The target is a barstar-domain protein from Streptosporangiaceae, a relative of barstar, the small protein known for inhibiting the ribonuclease barnase. The binder is a 90-residue helical minibinder, changed by one or two edits at a time. No assay was run: the structures, and every effect on binding described here, are a model's predictions. A mutant replaced the current lead only if it was predicted to bind better; otherwise the lead stayed as it was.

Target sequence: MSRGTVEEVSARDVASRIGAATPHRLDGTRMTTSAEAMDAIVEALEPPGDGFRHNLDAFYDVLTDLSWLPPGEHLLVWSDPSALWSEDRSAYDAIRVVLAEAVADGSSGESFLSVLIMTD

Starting binder sequence: SSLKEELREMFLEVVRSLREGKLPPSSLLMLRAYVEAGVEAEELERALKEVLEEVSDEGDPIHRETHELFEKGMEKVLEMERKRREEEAQ

In silico complex, binder last:
């Protein structure tokens, strides 16, 4: 059973779900292409170095590493996800699959990823 | 074989996506799906190496990028399988 979750939540439930987790907020209105979405997610996690390539395998690697982050739950809070799925549904679906797989696979260390998709 | 035919089709799909400027499917997750369906990871690796030799085009940056994606994806699948086997042994 993985430590992290992928959940769909409303705005009113977000604060209680965050709890003691470290939130990493995404502004979905700026995520209208696959490259923008992957960039926004990766930048929110602040990995060291540079050179993230816009492919799903590199994206998965970042999501399952997390070694630079403090211990505990790290929660991506994705507001306005409809900006991406209305502009490029295929990209949205592919990114959602990778997020789910990365959360399920987890990381080897004490940091782990969860994702909240805002329903409003 | 059927496995090699399928892997070749996957390679060409990624090449096609990259040429069209589209997001290609994840080579890692496509490869892992075979192991989840019961293909031995080492058999998958051998079949993939054969396909990659057959489709090699060193003069085409898209083929080189695709080749690298599949090689890195396969390395990751092998790592996942080693970890799974260690967990089963406990």
């Amino acid at each position: 059973m993985s430590r992290g979750t992928v959940e769909e939540v409303s705005a009113r439930d977000v604060a209680s779900r965050i709890g003691a987790a470290t939130p990493h907020r995404l502004d979905g209105t700026r995520m209208t292409t696959s490259a923008e979405a992957m960039d926004a997610i990766v930048e929110a996690l602040e990995p060291p170095g540079d050179g993230f390539r816009h492919n799903l395998d590199a994206f998965y690697d970042v999501l399952t590493d997390l070694s630079w982050l403090p211990p505990g739950e790290h929660l991506l809070v994705w507001s306005d996800p409809s900006a991406l799925w209305s502009e490029d549904r295929s990209a949205y679906d592919a990114i959602r699959v990778v997020l789910a797989e990365a959360v399920a696979d987890g990381s080897s260390g004490e940091s782990f990823l969860s994702v909240l998709i805002m329903t409003d | 074989s059927s496995l090699k035919e399928e892997l070749r089709e996957m390679f060409l799909e990624v090449v096609r996506s990259l040429r069209e400027g589209k997001l290609p499917p994840s080579s890692l997750l496509m490869l892992r799906a075979y192991v989840e369906a019961g293909v031995e990871a080492e058999e998958l690796e051998r079949a993939l190496k054969e396909v990659l030799e057959e489709v090699s085009d060193e003069g085409d940056p898209i083929h080189r990028e695709t080749h690298e994606l599949f090689e890195k994806g396969m390395e990751k699948v092998l790592e996942m399988e080693r970890k799974r086997r260690e967990e089963e042994a406990q």

The site on the target is mostly helical, with R53 and N55 contributed by loops. It mixes a greasy surface (M38, L56, A91, A94, V97, V98) with acidic residues (D57, D61, E101, D105), and Y60 sits among them. In the starting model, the binder's L23 and S26, both in a loop, met L56. S27, L28, L29 and R32 followed on helix 2, where R32 formed salt bridges with the target's E101 and D105. From helix 4, K76 paired with D61 and M80 rested against Y60.

The first mutant carried L28->K. The old leucine, on helix 2, lay against the target's Y60, while its backbone hydrogen-bonded to D57. Now, when it comes to L28->K, predicted binding to the target got much worse. The lysine kept the backbone bond, and its side chain gained a hydrogen bond to the backbone of D57 and a salt bridge with D61. However, the binder's K76 lost its own salt bridge with D61. Perhaps the new charge mostly duplicated one already there, at the expense of a greasy side chain beside Y60.

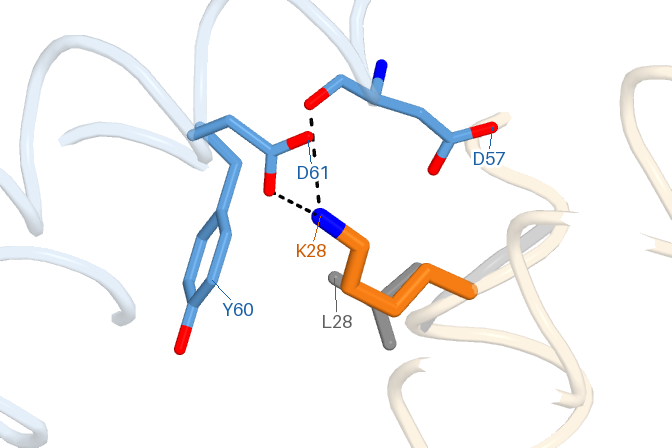
Close-up of L28->K, with the old side chain in gray, the new one in orange and the target's D57, Y60 and D61 in blue. Dashes in these pictures mark polar contacts in a single prediction; a bond that most other predictions lack is treated as absent in the text.

The next mutant paired L28->G with E65->Y. L28 had the contacts just described; E65, on helix 4, had no steady contact with the target. Flag on L28->G plus E65->Y: possible affinity loss, and a large one by the model's reckoning. Neither new residue could be placed with confidence. Glycine has no side chain to set against Y60, which may account for part of the drop, but the pair can't be separated.

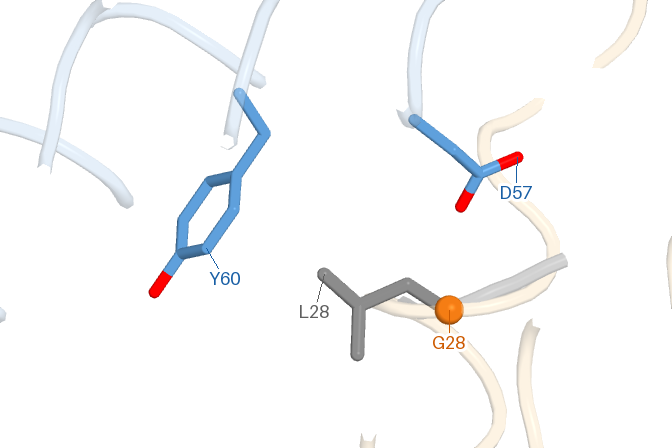
Close-up of L28->G beside the target's D57 and Y60.

Then came L23->A with E65->K. L23 sat in the loop before helix 2, against the target's S34 and L56, while E65 still touched nothing steadily. Entry L23->A, E65->K — predicted effect: strongly unfavorable for binding. The model gave no reliable position for either new side chain. Alanine is much smaller than leucine and probably left the greasy surface poorly covered, though this mutant alone doesn't show which edit mattered.

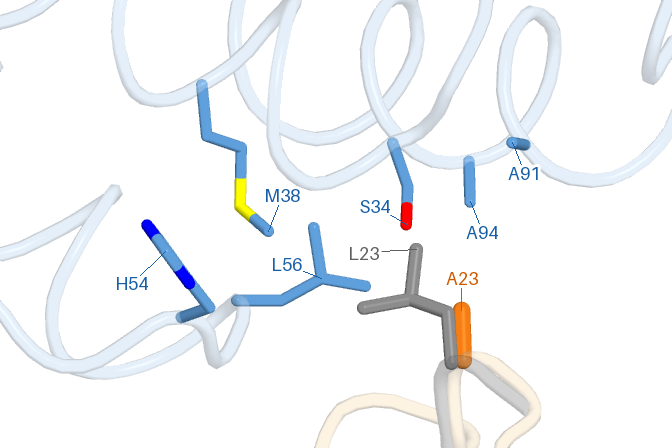
Close-up of L23->A, laid onto the earlier design's pose, with the target's S34, M38, H54, L56, A91 and A94.

Position 23 was edited again, this time alone, as L23->E. The leucine being replaced was the one resting on S34 and L56. Assessed L23->E; the binder was predicted to underperform the current lead by a wide margin. The glutamate had no dependable placement at the interface. A likely reason is that a negative charge is a poor match for a surface made largely of greasy side chains.

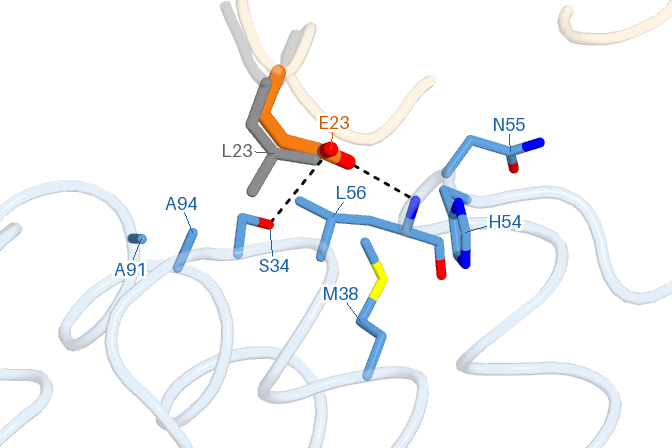
Close-up of L23->E with the target's S34, M38, H54, N55, L56, A91 and A94.

The following mutant tried S27->K. S27, at the start of helix 2, made two kinds of hydrogen bond to the target's D57, one from its backbone and one from its side chain. What the S27->K variant did to predicted binding, relative to the current lead, was reduce it sharply. The backbone bond survived and the side-chain bond disappeared. Opposite charges might have been expected to help here, so the lysine's much greater size may have been the problem.

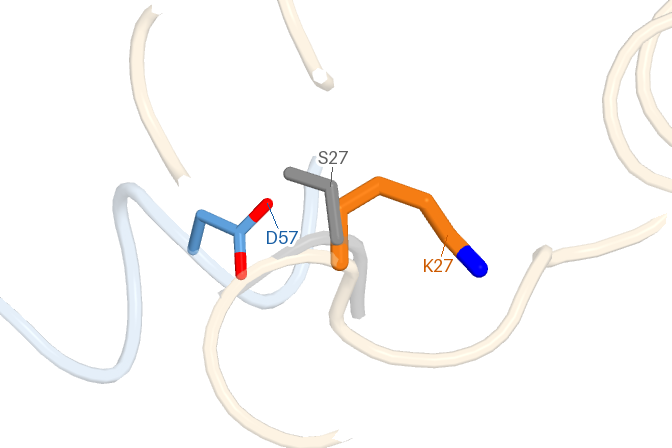
Close-up of S27->K beside the target's D57.

Next, L23->A was tested without a partner, again removing the leucine that covered S34 and L56. Now, when it comes to L23->A by itself, predicted binding to the target got much worse. As before, the alanine's position was uncertain. This isolates the edit: shortening L23 was enough for a large predicted loss without any change at E65, in keeping with the idea that alanine is too small here.

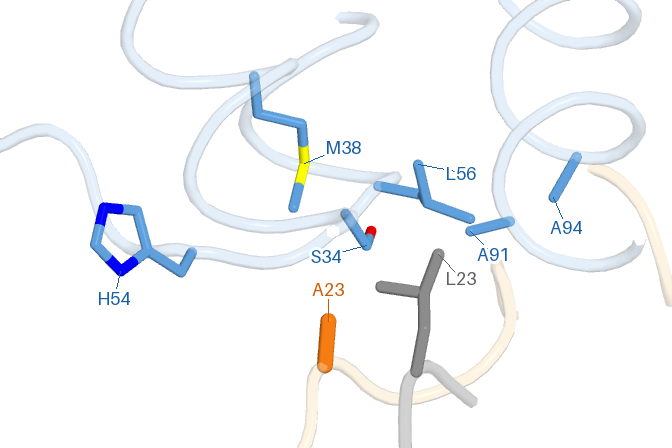
Close-up of L23->A as a single edit, with the target's S34, M38, H54, L56, A91 and A94.

Another mutant made a subtler swap, L29->I. L29, on helix 2, lay against the target's V98 and E101. Flag on L29->I: possible affinity loss, plain but not among the largest predicted. The isoleucine still met both V98 and E101, so the listed contacts don't explain the result. The two side chains are equally greasy and differ only in where they branch, so shape is the likeliest suspect.

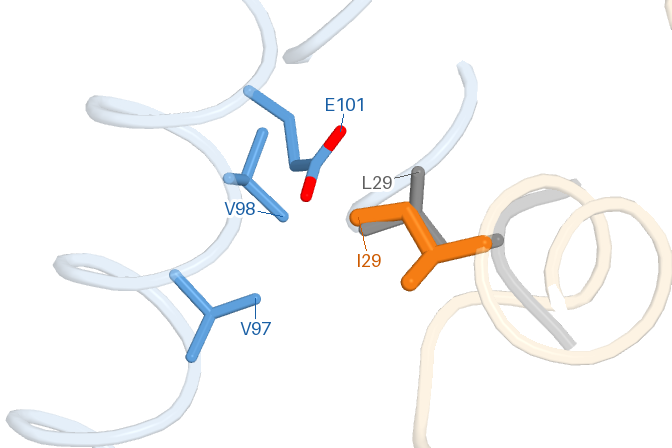
Close-up of L29->I with the target's V97, V98 and E101.

S26->K came next. S26 sat in the loop against the target's L56 and hydrogen-bonded to D57. Entry S26->K — predicted effect: strongly unfavorable for binding. The lysine couldn't be placed with confidence, and neither of serine's contacts was clearly replaced. A long, charged side chain was probably a poor substitute for a small one next to L56.

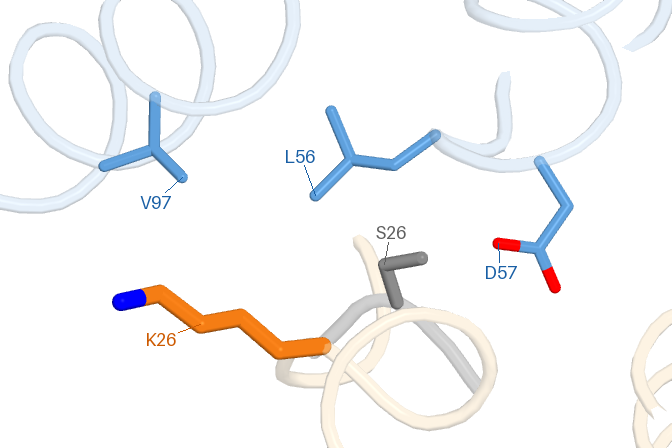
Close-up of S26->K, laid onto the earlier design's pose, with the target's L56, D57 and V97.

The next mutant combined S27->H and L69->V. S27 held its two hydrogen bonds to D57, while L69, on helix 4, only grazed the target's N55 and D57. Assessed S27->H with L69->V; the binder was predicted to fall far short of the current lead. Neither replacement settled into a trustworthy position. Histidine is considerably bulkier than serine, which may have hurt, but the contribution of L69->V is unknown.

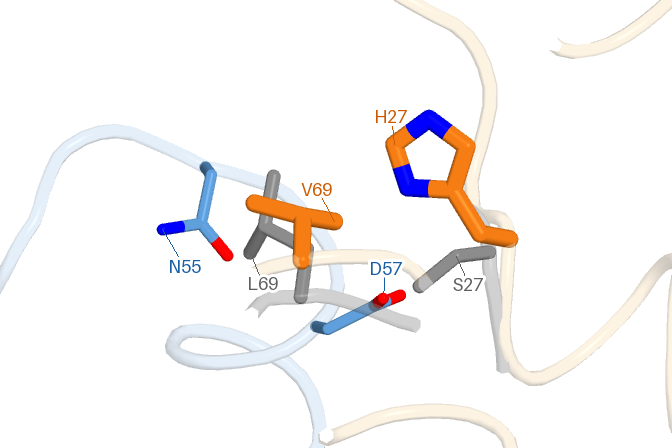
Close-up of S27->H and L69->V with the target's N55 and D57.

After that came E65->K together with K76->E. E65 had no steady partner, whereas K76 formed a salt bridge with the target's D61. What the E65->K, K76->E variant did to predicted binding, relative to the current lead, was reduce it greatly. Both new side chains were left without a confident placement. Reversing the charge at 76 sets a negative residue near the negative D61, a plausible source of repulsion, although E65->K could also have contributed.

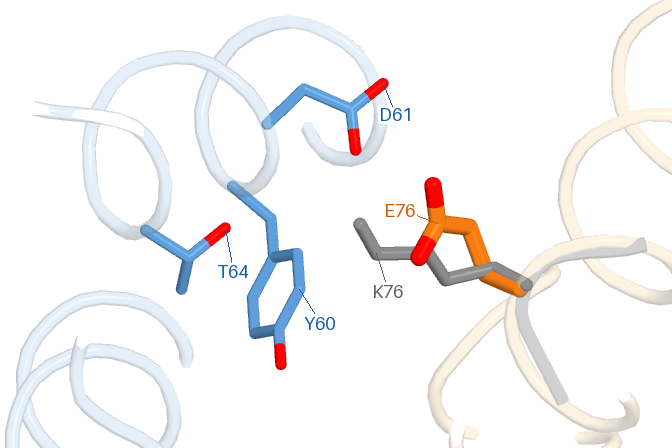
Close-up of K76->E, laid onto the earlier design's pose, with the target's Y60, D61 and T64.

L23->F and K76->Y were then tried together. The residues they replaced were the leucine on S34 and L56 and the lysine paired with D61. Now, when it comes to L23->F plus K76->Y, predicted binding to the target got much worse. No firm contacts could be assigned to either aromatic residue. Tyrosine lacks the positive charge that lysine offered D61, so losing that pairing is one likely cost; the effect of the phenylalanine can't be separated from it.

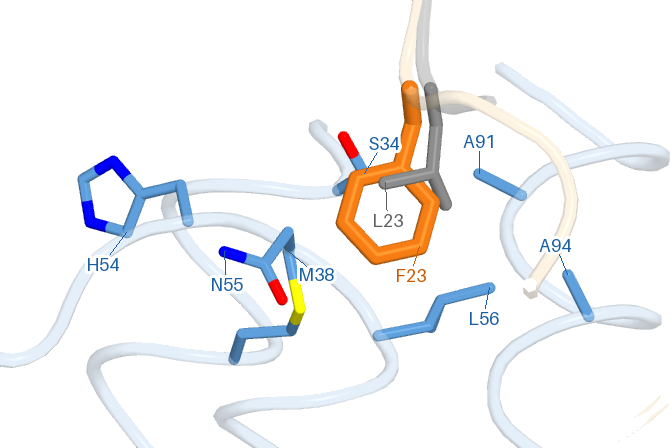
Close-up of L23->F, laid onto the earlier design's pose, with the target's S34, M38, H54, N55, L56, A91 and A94.

The next mutant moved to helix 1 with L18->Y. The leucine there had no steady contact with the target. Flag on L18->Y: possible affinity gain, so the edit was carried forward into a new current lead. The tyrosine touched the target's N55 only lightly, and elsewhere the binder's E65 now formed a salt bridge with R53. The tyrosine may simply suit polar N55 better than leucine did, though such a light contact is thin evidence.

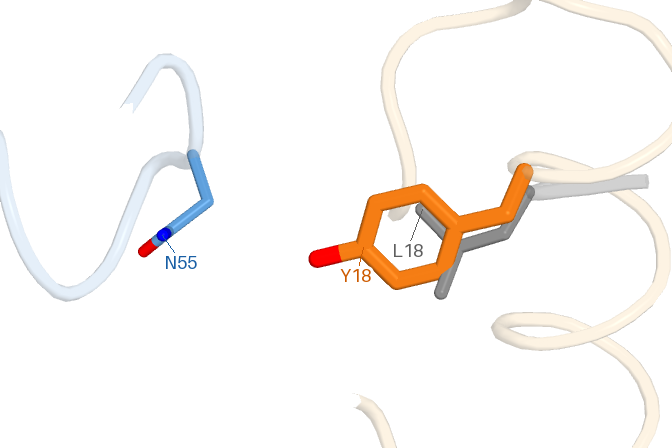
Close-up of L18->Y beside the target's N55.

On that lead, L23->F was tried with E65->Y. L23 now reached A91 as well as S34 and L56, and E65 held its salt bridge with R53. Entry L23->F, E65->Y — predicted effect: strongly unfavorable for binding. Neither new side chain had a reliable pose. Tyrosine can't replace glutamate's negative charge opposite R53, which probably cost something, but the two edits remain entangled.

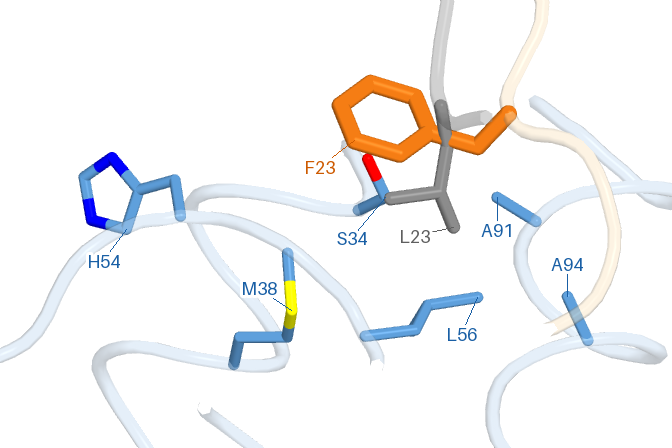
Close-up of L23->F on the L18->Y background, with the target's S34, M38, H54, L56, A91 and A94.

Another pair followed, L23->V with S27->P. At stake were the leucine's contacts with S34, L56 and A91 and the serine's two hydrogen bonds to D57. Assessed L23->V with S27->P; the binder was predicted to underperform the current lead, plainly but not drastically. The valine met S34 and M38 but no longer L56 or A91, the proline just brushed D57, and the binder's L69 now rested on N55. Valine's smaller size may explain its reduced reach, but the loss can't be assigned to one edit.

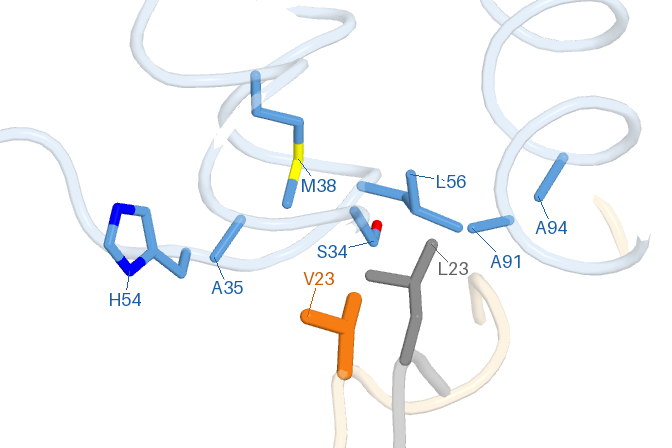
Close-up of L23->V with the target's S34, A35, M38, H54, L56, A91 and A94.

L23->M was a gentler change at the same loop position, replacing the leucine on S34, L56 and A91 with another greasy residue. What the L23->M variant did to predicted binding, relative to the current lead, was reduce it heavily. Methionine kept S34 and L56, gained M38 and lost A91. That modest reshuffling doesn't account for so large a drop; at most, it hints that leucine's particular shape matters.

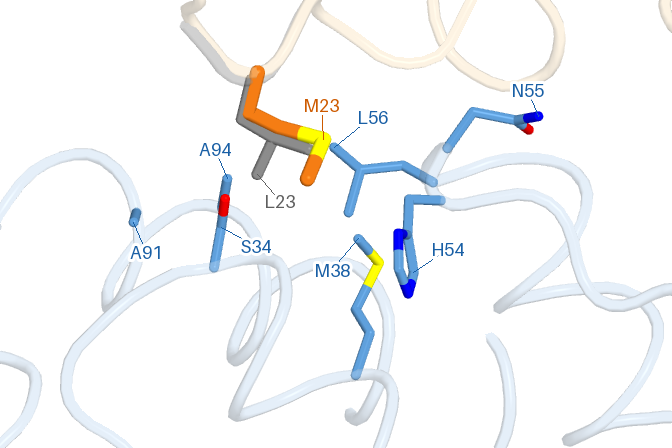
Close-up of L23->M with the target's S34, M38, H54, N55, L56, A91 and A94.

The next mutant joined L23->Y to L29->R. L23 had the same three partners, and L29 lay against V98 and E101. Now, when it comes to L23->Y plus L29->R, predicted binding to the target got much worse. The model was unsure where either side chain went. Both edits put polar groups where greasy ones had been, a likely mismatch, but their separate costs are unknown.

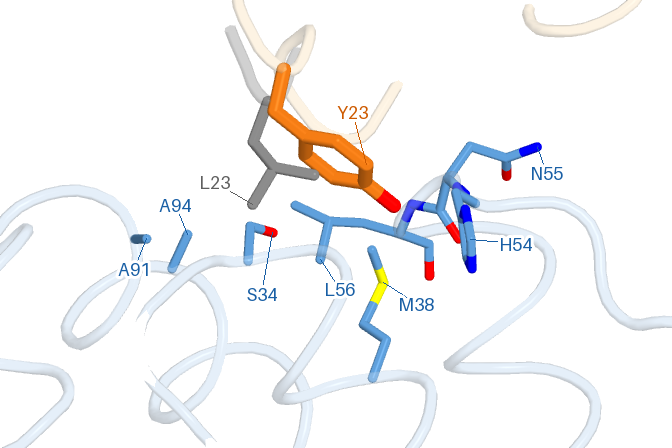
Close-up of L23->Y with the target's S34, M38, H54, N55, L56, A91 and A94.

S27->P then returned, now with A37->E. S27 still made its two hydrogen bonds to D57, and A37, further along helix 2, had no steady target contact. Flag on S27->P plus A37->E: possible affinity gain. Both edits joined L18->Y in the current lead. The proline only skimmed D57, without serine's hydrogen bonds, and the glutamate touched nothing steadily. The contacts therefore don't explain the gain, and neither edit can claim it alone.

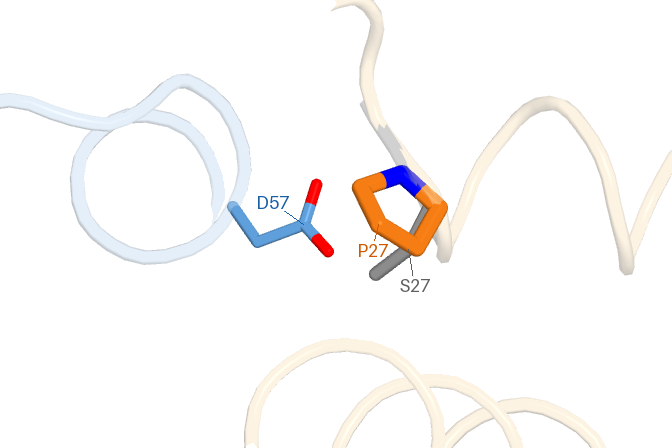
Close-up of S27->P beside the target's D57.

Helix 4 was edited next, with E65->D and L69->R. E65 was paired with R53, and L69 only grazed N55 and D57. Entry E65->D, L69->R — predicted effect: strongly unfavorable for binding. The aspartate kept the salt bridge with R53, and the arginine rested on N55 and formed a salt bridge with D57. Meanwhile, the binder's L28 lost its backbone hydrogen bond to D57. Perhaps the added charge pair didn't make up for that loss, but the edits weren't tested apart.

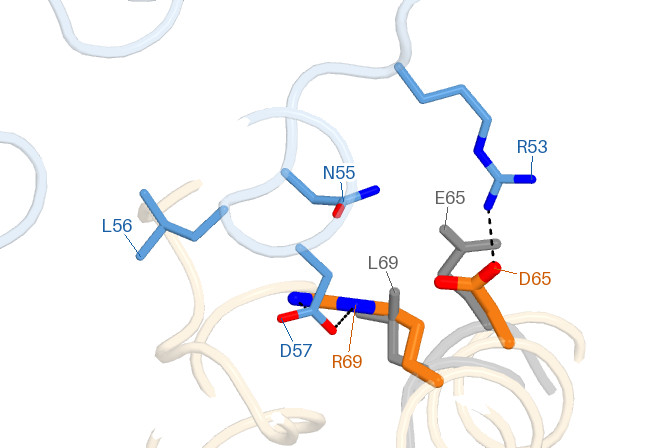
Close-up of L69->R and E65->D with the target's R53, N55, L56 and D57.

L28->D revisited the leucine that lay against Y60 and hydrogen-bonded to D57 through its backbone. Assessed L28->D; the binder was predicted to fall far behind the current lead. The aspartate had no confident placement. Its negative charge probably sat badly in a neighborhood that already holds D57 and D61.

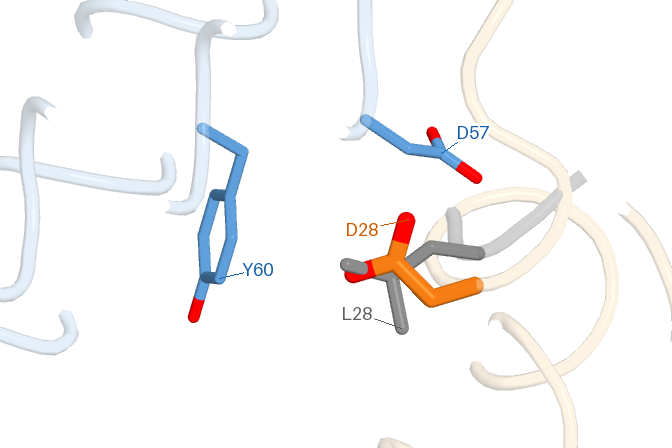
Close-up of L28->D, laid onto the earlier design's pose, with the target's D57 and Y60.

That was where the run ended, so the best design overall carried L18->Y, S27->P and A37->E. It was predicted to bind far better than the starting design, with a confidently modeled interface.

Final binder sequence: SSLKEELREMFLEVVRSYREGKLPPSPLLMLRAYVEEGVEAEELERALKEVLEEVSDEGDPIHRETHELFEKGMEKVLEMERKRREEEAQ

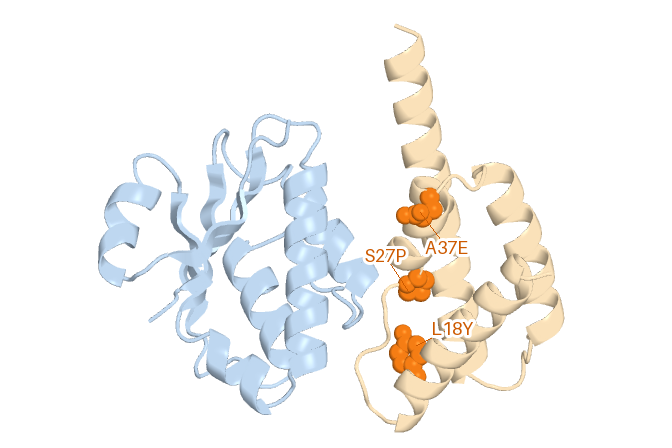
The whole final complex, with the target in pale blue, the binder in pale orange and the side chains that differ from the start as orange spheres.

What does this target want from a binder? Above all, the predictions favor leucine at 23, against S34, L56 and A91. Alanine, glutamate and methionine each brought a large predicted loss alone, while phenylalanine, valine and tyrosine appeared only in losing pairs. Leucine is also favored at 28, beside Y60: lysine and aspartate failed there as single edits, and glycine did so in a pair. At 29, against V98 and E101, even isoleucine was predicted to be worse.

Near D57, the predictions favor small residues. Lysine was costly at both 26 and 27. Proline at 27 appeared in one losing pair and one winning pair, so it seems tolerable, but its own value is unsettled.

Around the greasy center, charge should be matched. A positive residue at 76 suits D61, and a negative one at 65 suits R53, though replacements at both positions were tested only in pairs. R32, facing E101 and D105, and M80, on Y60, were never edited; their contacts simply argue for keeping them. The binder's E36 lies close to the target's E101, a like-charge pairing that might be worth relieving, also untested. At the edge, tyrosine at 18 was the only single edit predicted to help.

The things to avoid are charge or lost bulk at 23 and 28, long side chains at 26 and 27, and the assumption that an added contact means better binding. L28->K gained a salt bridge and was still predicted to be much worse.